User: The target is a bacterial toxin of the BrnT family: MRVAIIWDPAKNDANVRKHGVSFEEAQALFASGEDYLELFDDAHSDTEDRFIAIGPIARGLVLVVWTEWEDEVVRIISARWATPFERTLYINHPEGKP

The starting binder is an antibody Fv: VH: EVQLVQSGAEVKKPGASVKVSCKASGYSITDYYNHWVRQAPGQGLEWIGYIWPRYGITTYRRKFQGRVTMTADTSTSTVYMELSSLRSEDTAVYYCARTYYYRVTIVMDYWGQGTLVTVSS VL: DVQVTQSPSSLSASVGDRVTITCRSSQSSGFFPPFHRFSWYLHKPGKAPQLLIYEASTRASGVPDRFSGSGSGTDFTLTISSLQPEDFATYYCQQQRFTRLTFGQGTKVEIK

This is the structural model for those sequences.
């Protein structure tokens, strides 16, 4: 069973205004089949676990923050372009060869 | 050849701390993650968390948050896990494991021999 | 929250037997096809655990072809086609969901 991806439409609108990236576009990170870096967001996991994904979409390298919502639903909280340092995290993350 | 050699067994009293070392050879610890997993007597394996030595980035299972600290010393090729405020239920064999990603899948390909930590009064 | 249950908890078998171990998780392992964030490990007392299978069906380097993995979604299987003397051990499945790892309780394979 696939995990569903949802978001708050108002937060998506605000995210587009603030960062120039929609959640519709950002979710492509998860569907691409490309390797992406997953991290736990310790700084923002007070009441619920939050996770960070860093990886490519068509227009560039994106950072997506999400949380698990009940019943195997993933909720996108924010999305933005990766900073230069976050790009180095993605480039240098440990990757094995087949 | 890749090897992970852990420090020897420890006996501790409740309330103490233990620091287990994991010395790597055959590769650079900055090129991999290091995960820690434990096995209590008669129990299965339990994931504790990981460190990314290159950046000192750590993630701990919530159950251990506040009691576990993972560190790395690249000059000695050694990763450490320290568990504080020990209780009898922390009695376990503690393993370190070298980890990398294949796509989005975490792969723990080499493991240390384990370190028995016994917590008894 | 992910519960991972192996079946059986133990079994007795003879050299040459076909052995099948199943693993069932309460939630799927990931977002996107393939949903194969699932691995199998072999563990003998006093030894380090050893990776056998990752990504549900890919044998790790040096693992004999008598070991095979299959499955998808929440149901996964490890098969040993012809059990050898060195295969008597405890076997663990391990599921990854996002950044979290959950092990099954283990299946002990004993000599009959």
């Amino acid at each position: 069973m696939r995990v569903a991806i949802i978001w708050d439409p108002a937060k998506n609108d605000a995210n587009v205004r603030k960062h120039g990236v929609s959640f519709e576009e950002a979710q492509a990170l998860f569907a691409s089949g490309e390797d992406y870096l997953e991290l736990f967001d310790d700084a923002h996991s007070d009441t619920e676990d939050r996770f960070i994904a860093i990886g490519p979409i068509a227009r560039g390298l994106v950072l997506v923050v999400w949380t698990e919502w009940e019943d195997e639903v993933v909720r996108i909280i924010s999305a933005r372009w990766a900073t230069p340092f976050e790009r180095t995290l993605y480039i240098n993350h440990p990757e094995g060869k087949p | 050849e890749v090897q992970l050699v852990q420090s020897g067994a420890e006996v501790k009293k409740p309330g103490a701390s233990v620091k287990v070392s994991c010395k790597a050879s055959g590769y650079s610890i900055t090129d991999y993650y290091n995960h820690w997993v434990r096995q209590a007597p008669g129990q299965g394996l339990e994931w504790i968390g990981y460190i990314w030595p290159r950046y000192g980035i750590t993630t701990y299972r919530r159950k251990f948050q506040g009691r576990v600290t993972m560190t790395a010393d690249t000059s000695t090729s050694t990763v450490y896990m320290e568990l504080s405020s020990l209780r009898s239920e922390d009695t376990a064999v503690y393993y370190c494991a070298r980890t990398y990603y294949y796509r989005v899948t975490i792969v723990m390909d080499y493991w240390g021999q384990g370190t028995l930590v016994t917590v008894s009064s | 929250d992910v519960q991972v249950t192996q079946s059986p908890s133990s079994l007795s078998a003879s050299v040459g037997d076909r052995v099948t171990i199943t693993c069932r998780s309460s939630q799927s392992s990931g977002f996107f096809p393939p949903f194969h964030r699932f691995s199998w490990y072999l563990h003998k007392p006093g030894k380090a655990p050893q990776l056998l299978i990752y990504e549900a069906s890919t044998r790790a380097s040096g693992v004999p072809d008598r070991f095979s993995g299959s499955g998808s979604g929440t149901d996964f299987t490890l098969t040993i086609s012809s059990l050898q003397p060195e295969d008597f051990a405890t076997y663990y499945c391990q599921q990854q969901r996002f950044t979290r790892l959950t092990f099954g309780q283990g299946t002990k394979v004993e000599i009959k």

Where do the two meet?

Expert: All that is said here about binding comes from a computed assessment of modelled structures, with nothing measured. Binder residues carry H: or L: for the heavy or light chain, target residues have no prefix, and numbering is sequential along each chain.

The heavy chain covers the target's helix at F85, L89 and N92 and the tail beyond it, around P94. The light chain meets a hydrophobic patch including V3, F30, W66 and V74, and its arginines pair with the acidic E38, D49, E68 and E72. The starting design is the first running best.

User: H:W52, in CDR-H2, lies against L37, L89, H93 and P94. What does H:W52M do?

Expert: The predicted effect is strongly negative. The mutant cannot be placed on the target with confidence, so it has no contacts to describe. A thin, flexible methionine probably cannot replace a broad ring that spans strand, helix and tail.

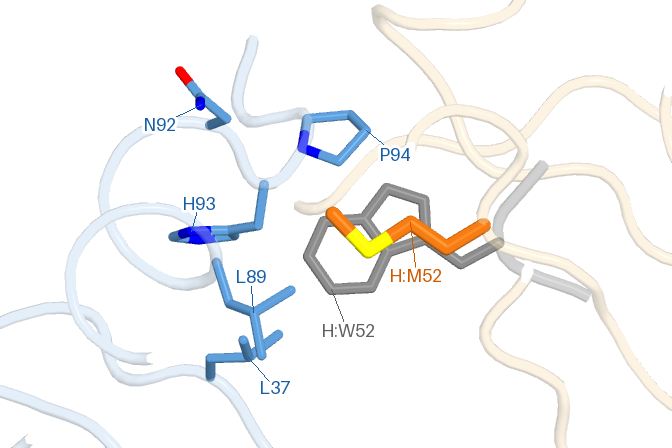
H:W52M near L37, L89, N92, H93 and P94, with the old side chain gray, the new one orange and target residues blue. Each close-up shows one of several predicted models, with close polar atoms joined by dashes; the text counts only contacts that most of the models share.

User: L:R37, in CDR-L1, forms a salt bridge with E38. How does L:R37Y fare?

Expert: It has a negative predicted effect. Tyrosine finds no lasting partner, and L:F32 leaves F30, although L:Y54 reaches P98. The missing charge pair is the likely cost.

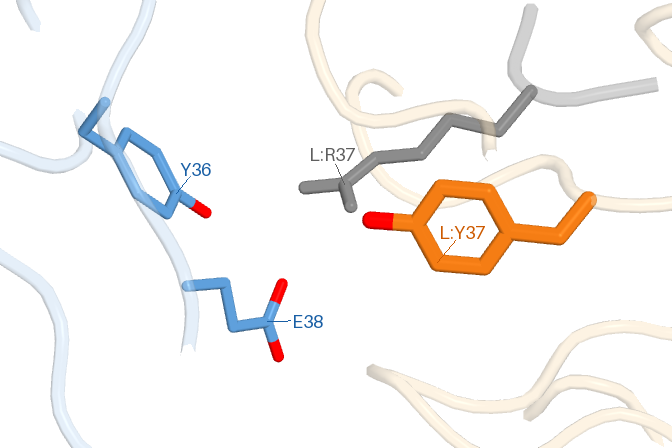
L:R37Y with target residues Y36 and E38.

User: What about H:Y55S with H:Y102M? In CDR-H2, H:Y55 rests on F85 and L89 and hydrogen-bonds to N92, while H:Y102 in CDR-H3 only grazes G96.

Expert: The pair comes out negative in the prediction. Methionine settles along G96, K97 and P98, but serine merely brushes L89. Among other shifts, H:V104 loses Y36 and L:F98 loses E68. Removing the ring from the helix may outweigh the gain on the tail, though the changes cannot be judged separately.

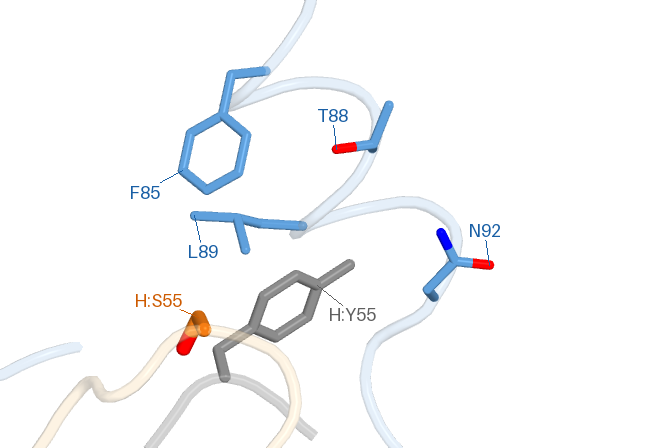
H:Y55S beside F85, T88, L89 and N92.

User: And H:Y55K alone, replacing that same tyrosine on the helix?

Expert: Here the predicted effect is large and negative. Lysine forms a salt bridge with D46 in place of the helix contacts, and H:R54 comes off N92. A new charge pair apparently cannot make up for the tyrosine's packing and hydrogen bond.

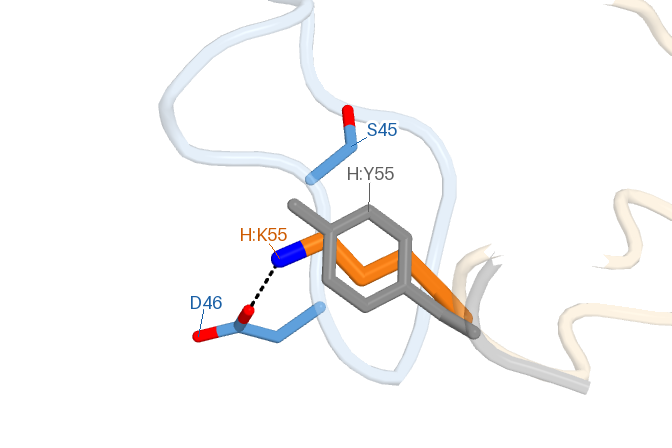
H:Y55K near S45 and D46, with the old binder laid onto the new pose.

User: The next mutant combines H:R103Y and L:T99D. H:R103 in CDR-H3 hardly reaches D35, and L:T99 in CDR-L3 sits against E38, L39 and F51.

Expert: Their joint predicted effect is negative. Tyrosine lies against E34 and D35, but aspartate only skims E38, L39 and F40, and L:R100 loses its salt bridge to D49. An added acid may be unwelcome so near E38, but either change could be responsible.

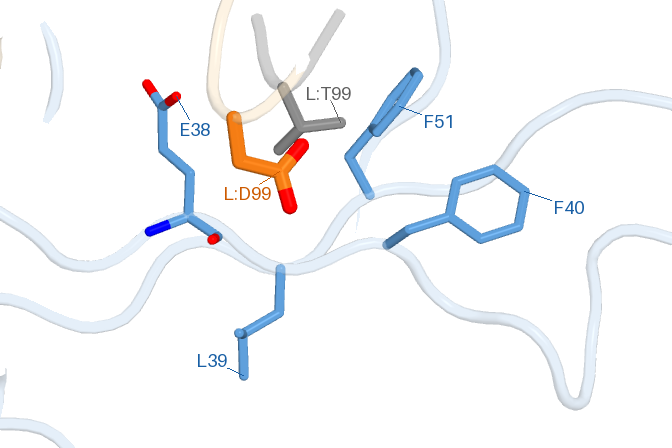
L:T99D among E38, L39, F40 and F51.

User: Suppose H:R103N, at that faint D35 contact, comes with L:F31I. In CDR-L1, L:F31 touches V3, F30, W66 and V74.

Expert: The predicted effect is about neutral, so the start remains the running best. Asparagine still just brushes D35, while isoleucine keeps only V3 and V74. H:V104 gains packing and a backbone hydrogen bond with D35, and H:R62 loses its bond to the S45 backbone. The phenyl ring may be dispensable, unless the other change masks its loss.

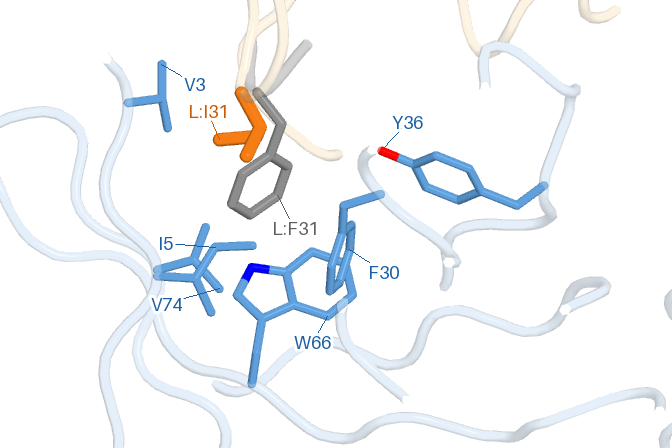
L:F31I with V3, I5, F30, Y36, W66 and V74.

User: H:R54 in CDR-H2 leans on N92, and L:R37 pairs with E38. What follows from H:R54L plus L:R37Q?

Expert: A negative effect is predicted. Leucine keeps the N92 contact, whereas glutamine holds on to nothing. As with L:R37Y, the lost salt bridge is the likelier cause, though the leucine may contribute.

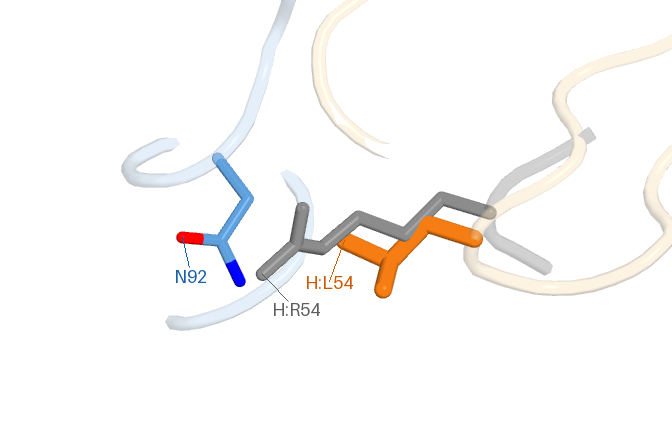
H:R54L next to target residue N92.

User: How about L:R37S by itself, again opposite E38?

Expert: This too is negative in the prediction. Serine has no stable contact with the target, and a new touch between L:R100 and F40 does not compensate. Large and small uncharged replacements fare alike, which suggests that the position needs arginine's charge and reach.

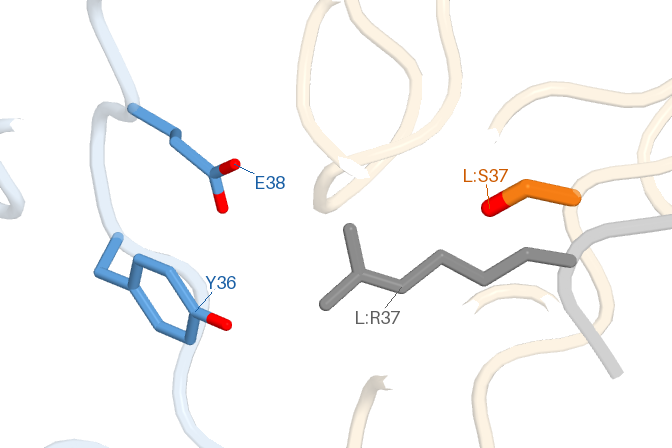
L:R37S shown with Y36 and E38.

User: What does L:T99N do to the threonine lying against E38, L39 and F51?

Expert: Its predicted effect is roughly nil, and it is not kept. Asparagine only skims E38, L39 and F40, and the bridge from L:R100 to D49 goes, while H:Y100 gains K97 and H:V107 gains P98. The mutant containing L:T99D shows these same shifts, so its setback may instead come from the negative charge or from H:R103Y.

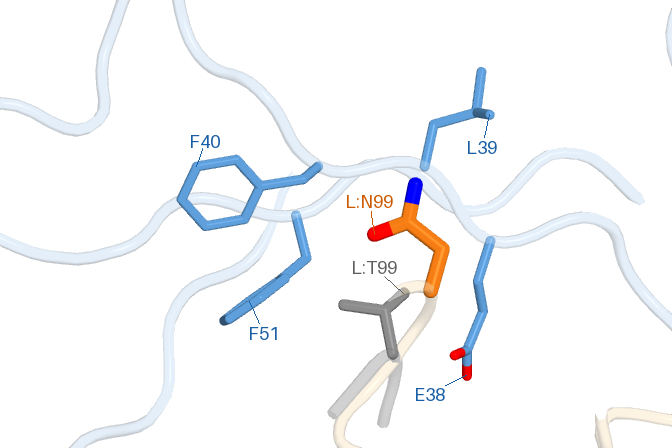
L:T99N beside E38, L39, F40 and F51.

User: Take L:F31V alone, replacing the ring on V3, F30, W66 and V74.

Expert: The predicted effect is positive, and this mutant becomes the running best. Valine makes only glancing contact with V3 and Y36, while neighbouring L:F32 gains V74. A smaller residue might let the loop settle more easily, but the contacts do not really explain the gain, or why the isoleucine mutant shows none.

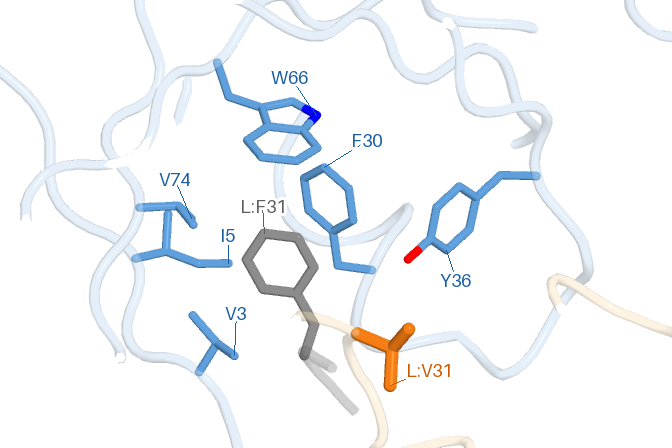
L:F31V amid V3, I5, F30, Y36, W66 and V74.

User: On that background, what about H:Y33L? This CDR-H1 tyrosine rests on P94.

Expert: The change is predicted to have a positive effect, and it joins L:F31V in the running best. Leucine still rests on P94. H:Y101 gains L37, and H:R103 forms a salt bridge with D35 and a hydrogen bond to the G33 backbone, though L:F32 lets go of V74. The smaller side chain plausibly gives CDR-H3 room to approach the target.

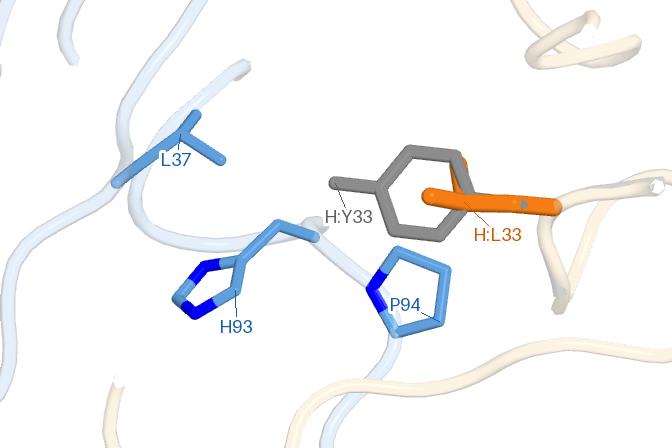
H:Y33L near L37, H93 and P94.

User: H:V104, in CDR-H3, now sits against D35 and Y36. What happens with H:V104W?

Expert: The prediction is sharply negative. Tryptophan keeps those contacts and adds L37, and L:V31 reaches E68, E72 and V74, but H:R103 loses its hold on G33 and D35. The bulky ring probably displaces its neighbour, and the extra packing does not repay the lost polar bonds.

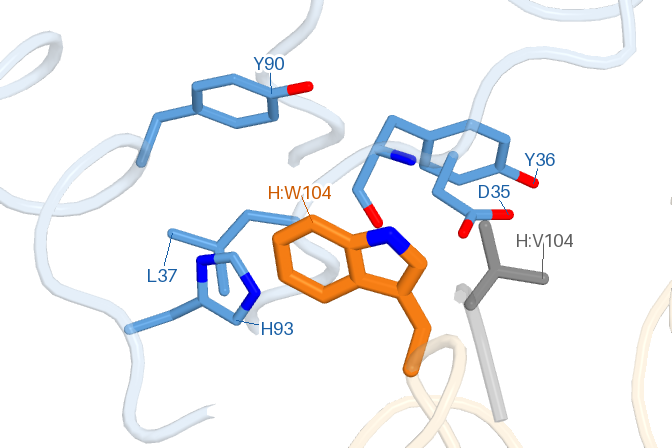
H:V104W with D35, Y36, L37, Y90 and H93.

User: Neither H:V107 in CDR-H3 nor L:F38 in CDR-L1 touches the target consistently. How do H:V107I and L:F38Y do together?

Expert: Their predicted effect is positive, and both are carried into the running best. Isoleucine reaches P98, while the tyrosine still has no regular target contact. The extra carbon may help seat the tail, but the tyrosine could also support its own loop, so the credit belongs to the pair.

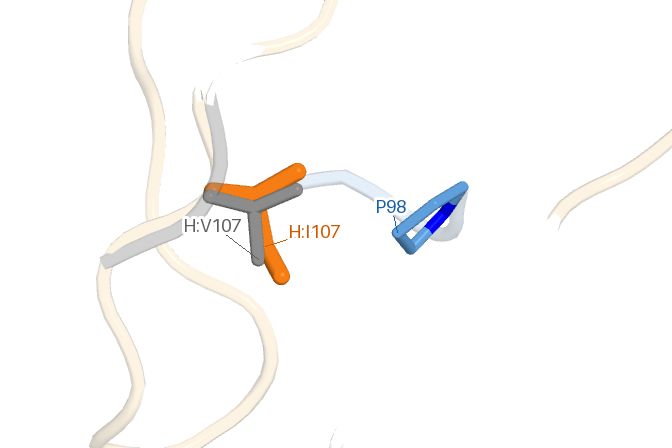
H:V107I and target residue P98.

User: H:Y101 in CDR-H3 lies against L37 and H93, and its backbone hydrogen-bonds to the backbone of P94 and G96. What of H:Y101S?

Expert: A strongly negative effect is predicted, and no reliable pose emerges. Serine could in principle make the same backbone bonds, so the ring is probably what holds this stretch in position against the tail.

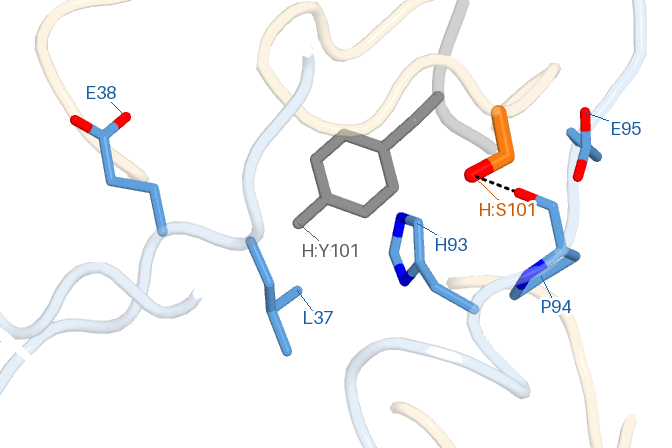
H:Y101S near L37, E38, H93, P94 and E95.

User: L:R100 in CDR-L3 now bridges to D49 and E68 and leans on F51. How does L:R100Q compare?

Expert: It falls on the negative side in the prediction. Glutamine keeps none of these contacts, and H:T59 also loses F40. A shorter, uncharged side chain seems a poor match for a site between acids.

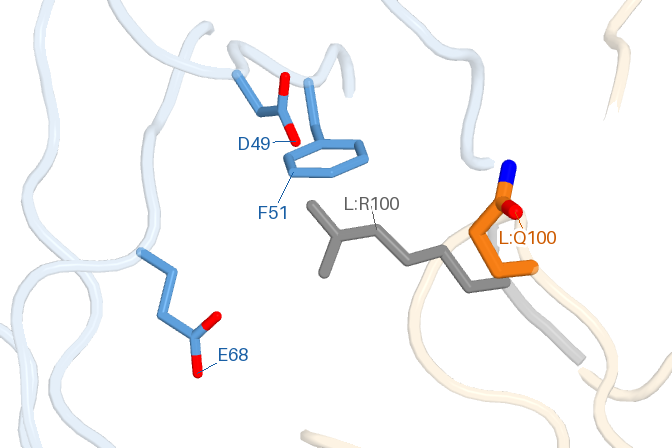
L:R100Q with D49, F51 and E68.

User: H:Y100 in CDR-H3 runs along the tail from P94 through P98. What does H:Y100I bring?

Expert: The predicted effect is essentially neutral, and the running best keeps tyrosine. Isoleucine holds P94, G96 and P98 but not E95 or K97. Nearby contacts reshuffle: H:Y32 and H:Y101 gain packing with P94 as H:W52 loses it. Hydrophobic cover for the prolines may be enough here.

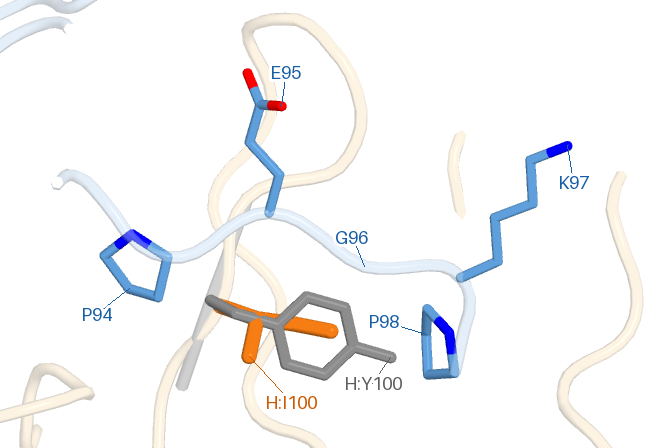
H:Y100I along P94, E95, G96, K97 and P98.

User: L:F98 in CDR-L3 nestles among F51, W66, E68 and V74. And if it changes, as L:F98N?

Expert: The predicted effect is negative. Asparagine retains only F51, and the binder shifts on the target. Some packing is gained elsewhere, but H:R62 loses its bridge to D49, H:R103 its bond to G33, and H:V104 its contact with D35. The ring likely anchors the binder on these strands in a way that a small polar amide cannot.

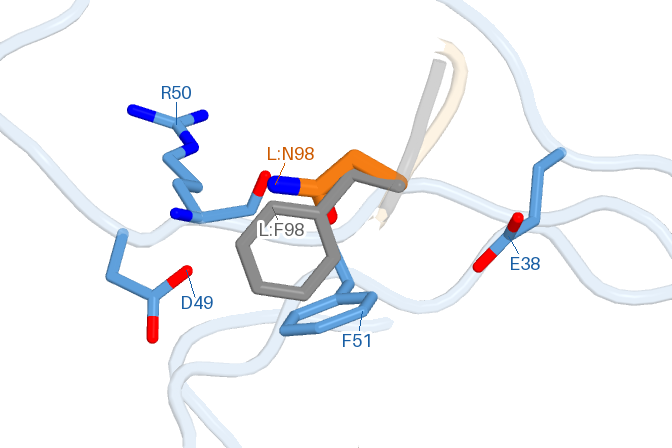
L:F98N near E38, D49, R50 and F51, with the old binder laid onto the new pose.

User: Which design is best overall?

Expert: The one carrying H:Y33L, H:V107I, L:F31V and L:F38Y: VH: EVQLVQSGAEVKKPGASVKVSCKASGYSITDYLNHWVRQAPGQGLEWIGYIWPRYGITTYRRKFQGRVTMTADTSTSTVYMELSSLRSEDTAVYYCARTYYYRVTIIMDYWGQGTLVTVSS VL: DVQVTQSPSSLSASVGDRVTITCRSSQSSGVFPPFHRYSWYLHKPGKAPQLLIYEASTRASGVPDRFSGSGSGTDFTLTISSLQPEDFATYYCQQQRFTRLTFGQGTKVEIK

Against the start, the combined predicted effect is strongly positive, and the interface is modelled with confidence.

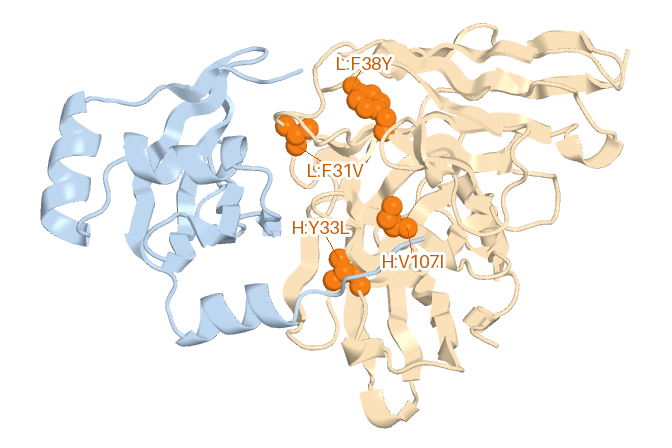
The final complex, with the target pale blue, the binder pale orange and the side chains that differ from the start as orange spheres.

User: So what does this target want from a binder?

Expert: The predictions favor aromatic anchors: H:W52 and H:Y101 between L37 and the tail, H:Y55 on the helix, and L:F98 on the strands around W66. They also favor arginines facing the acids, with L:R37 at E38 and L:R100 at D49 and E68.

Elsewhere they lean toward modest hydrophobic side chains: leucine at H:33 and valine at L:31 and H:104. Isoleucine at H:107, next to P98, is supported only together with tyrosine at L:38. There is some latitude at H:100, which accepts isoleucine, and at L:99, which accepts asparagine.

For predicted binding, the things to avoid are trading the anchor rings for small or flexible side chains, removing the charge at L:37 or L:100, crowding H:104 with tryptophan and, less certainly, placing an acid at L:99 beside E38.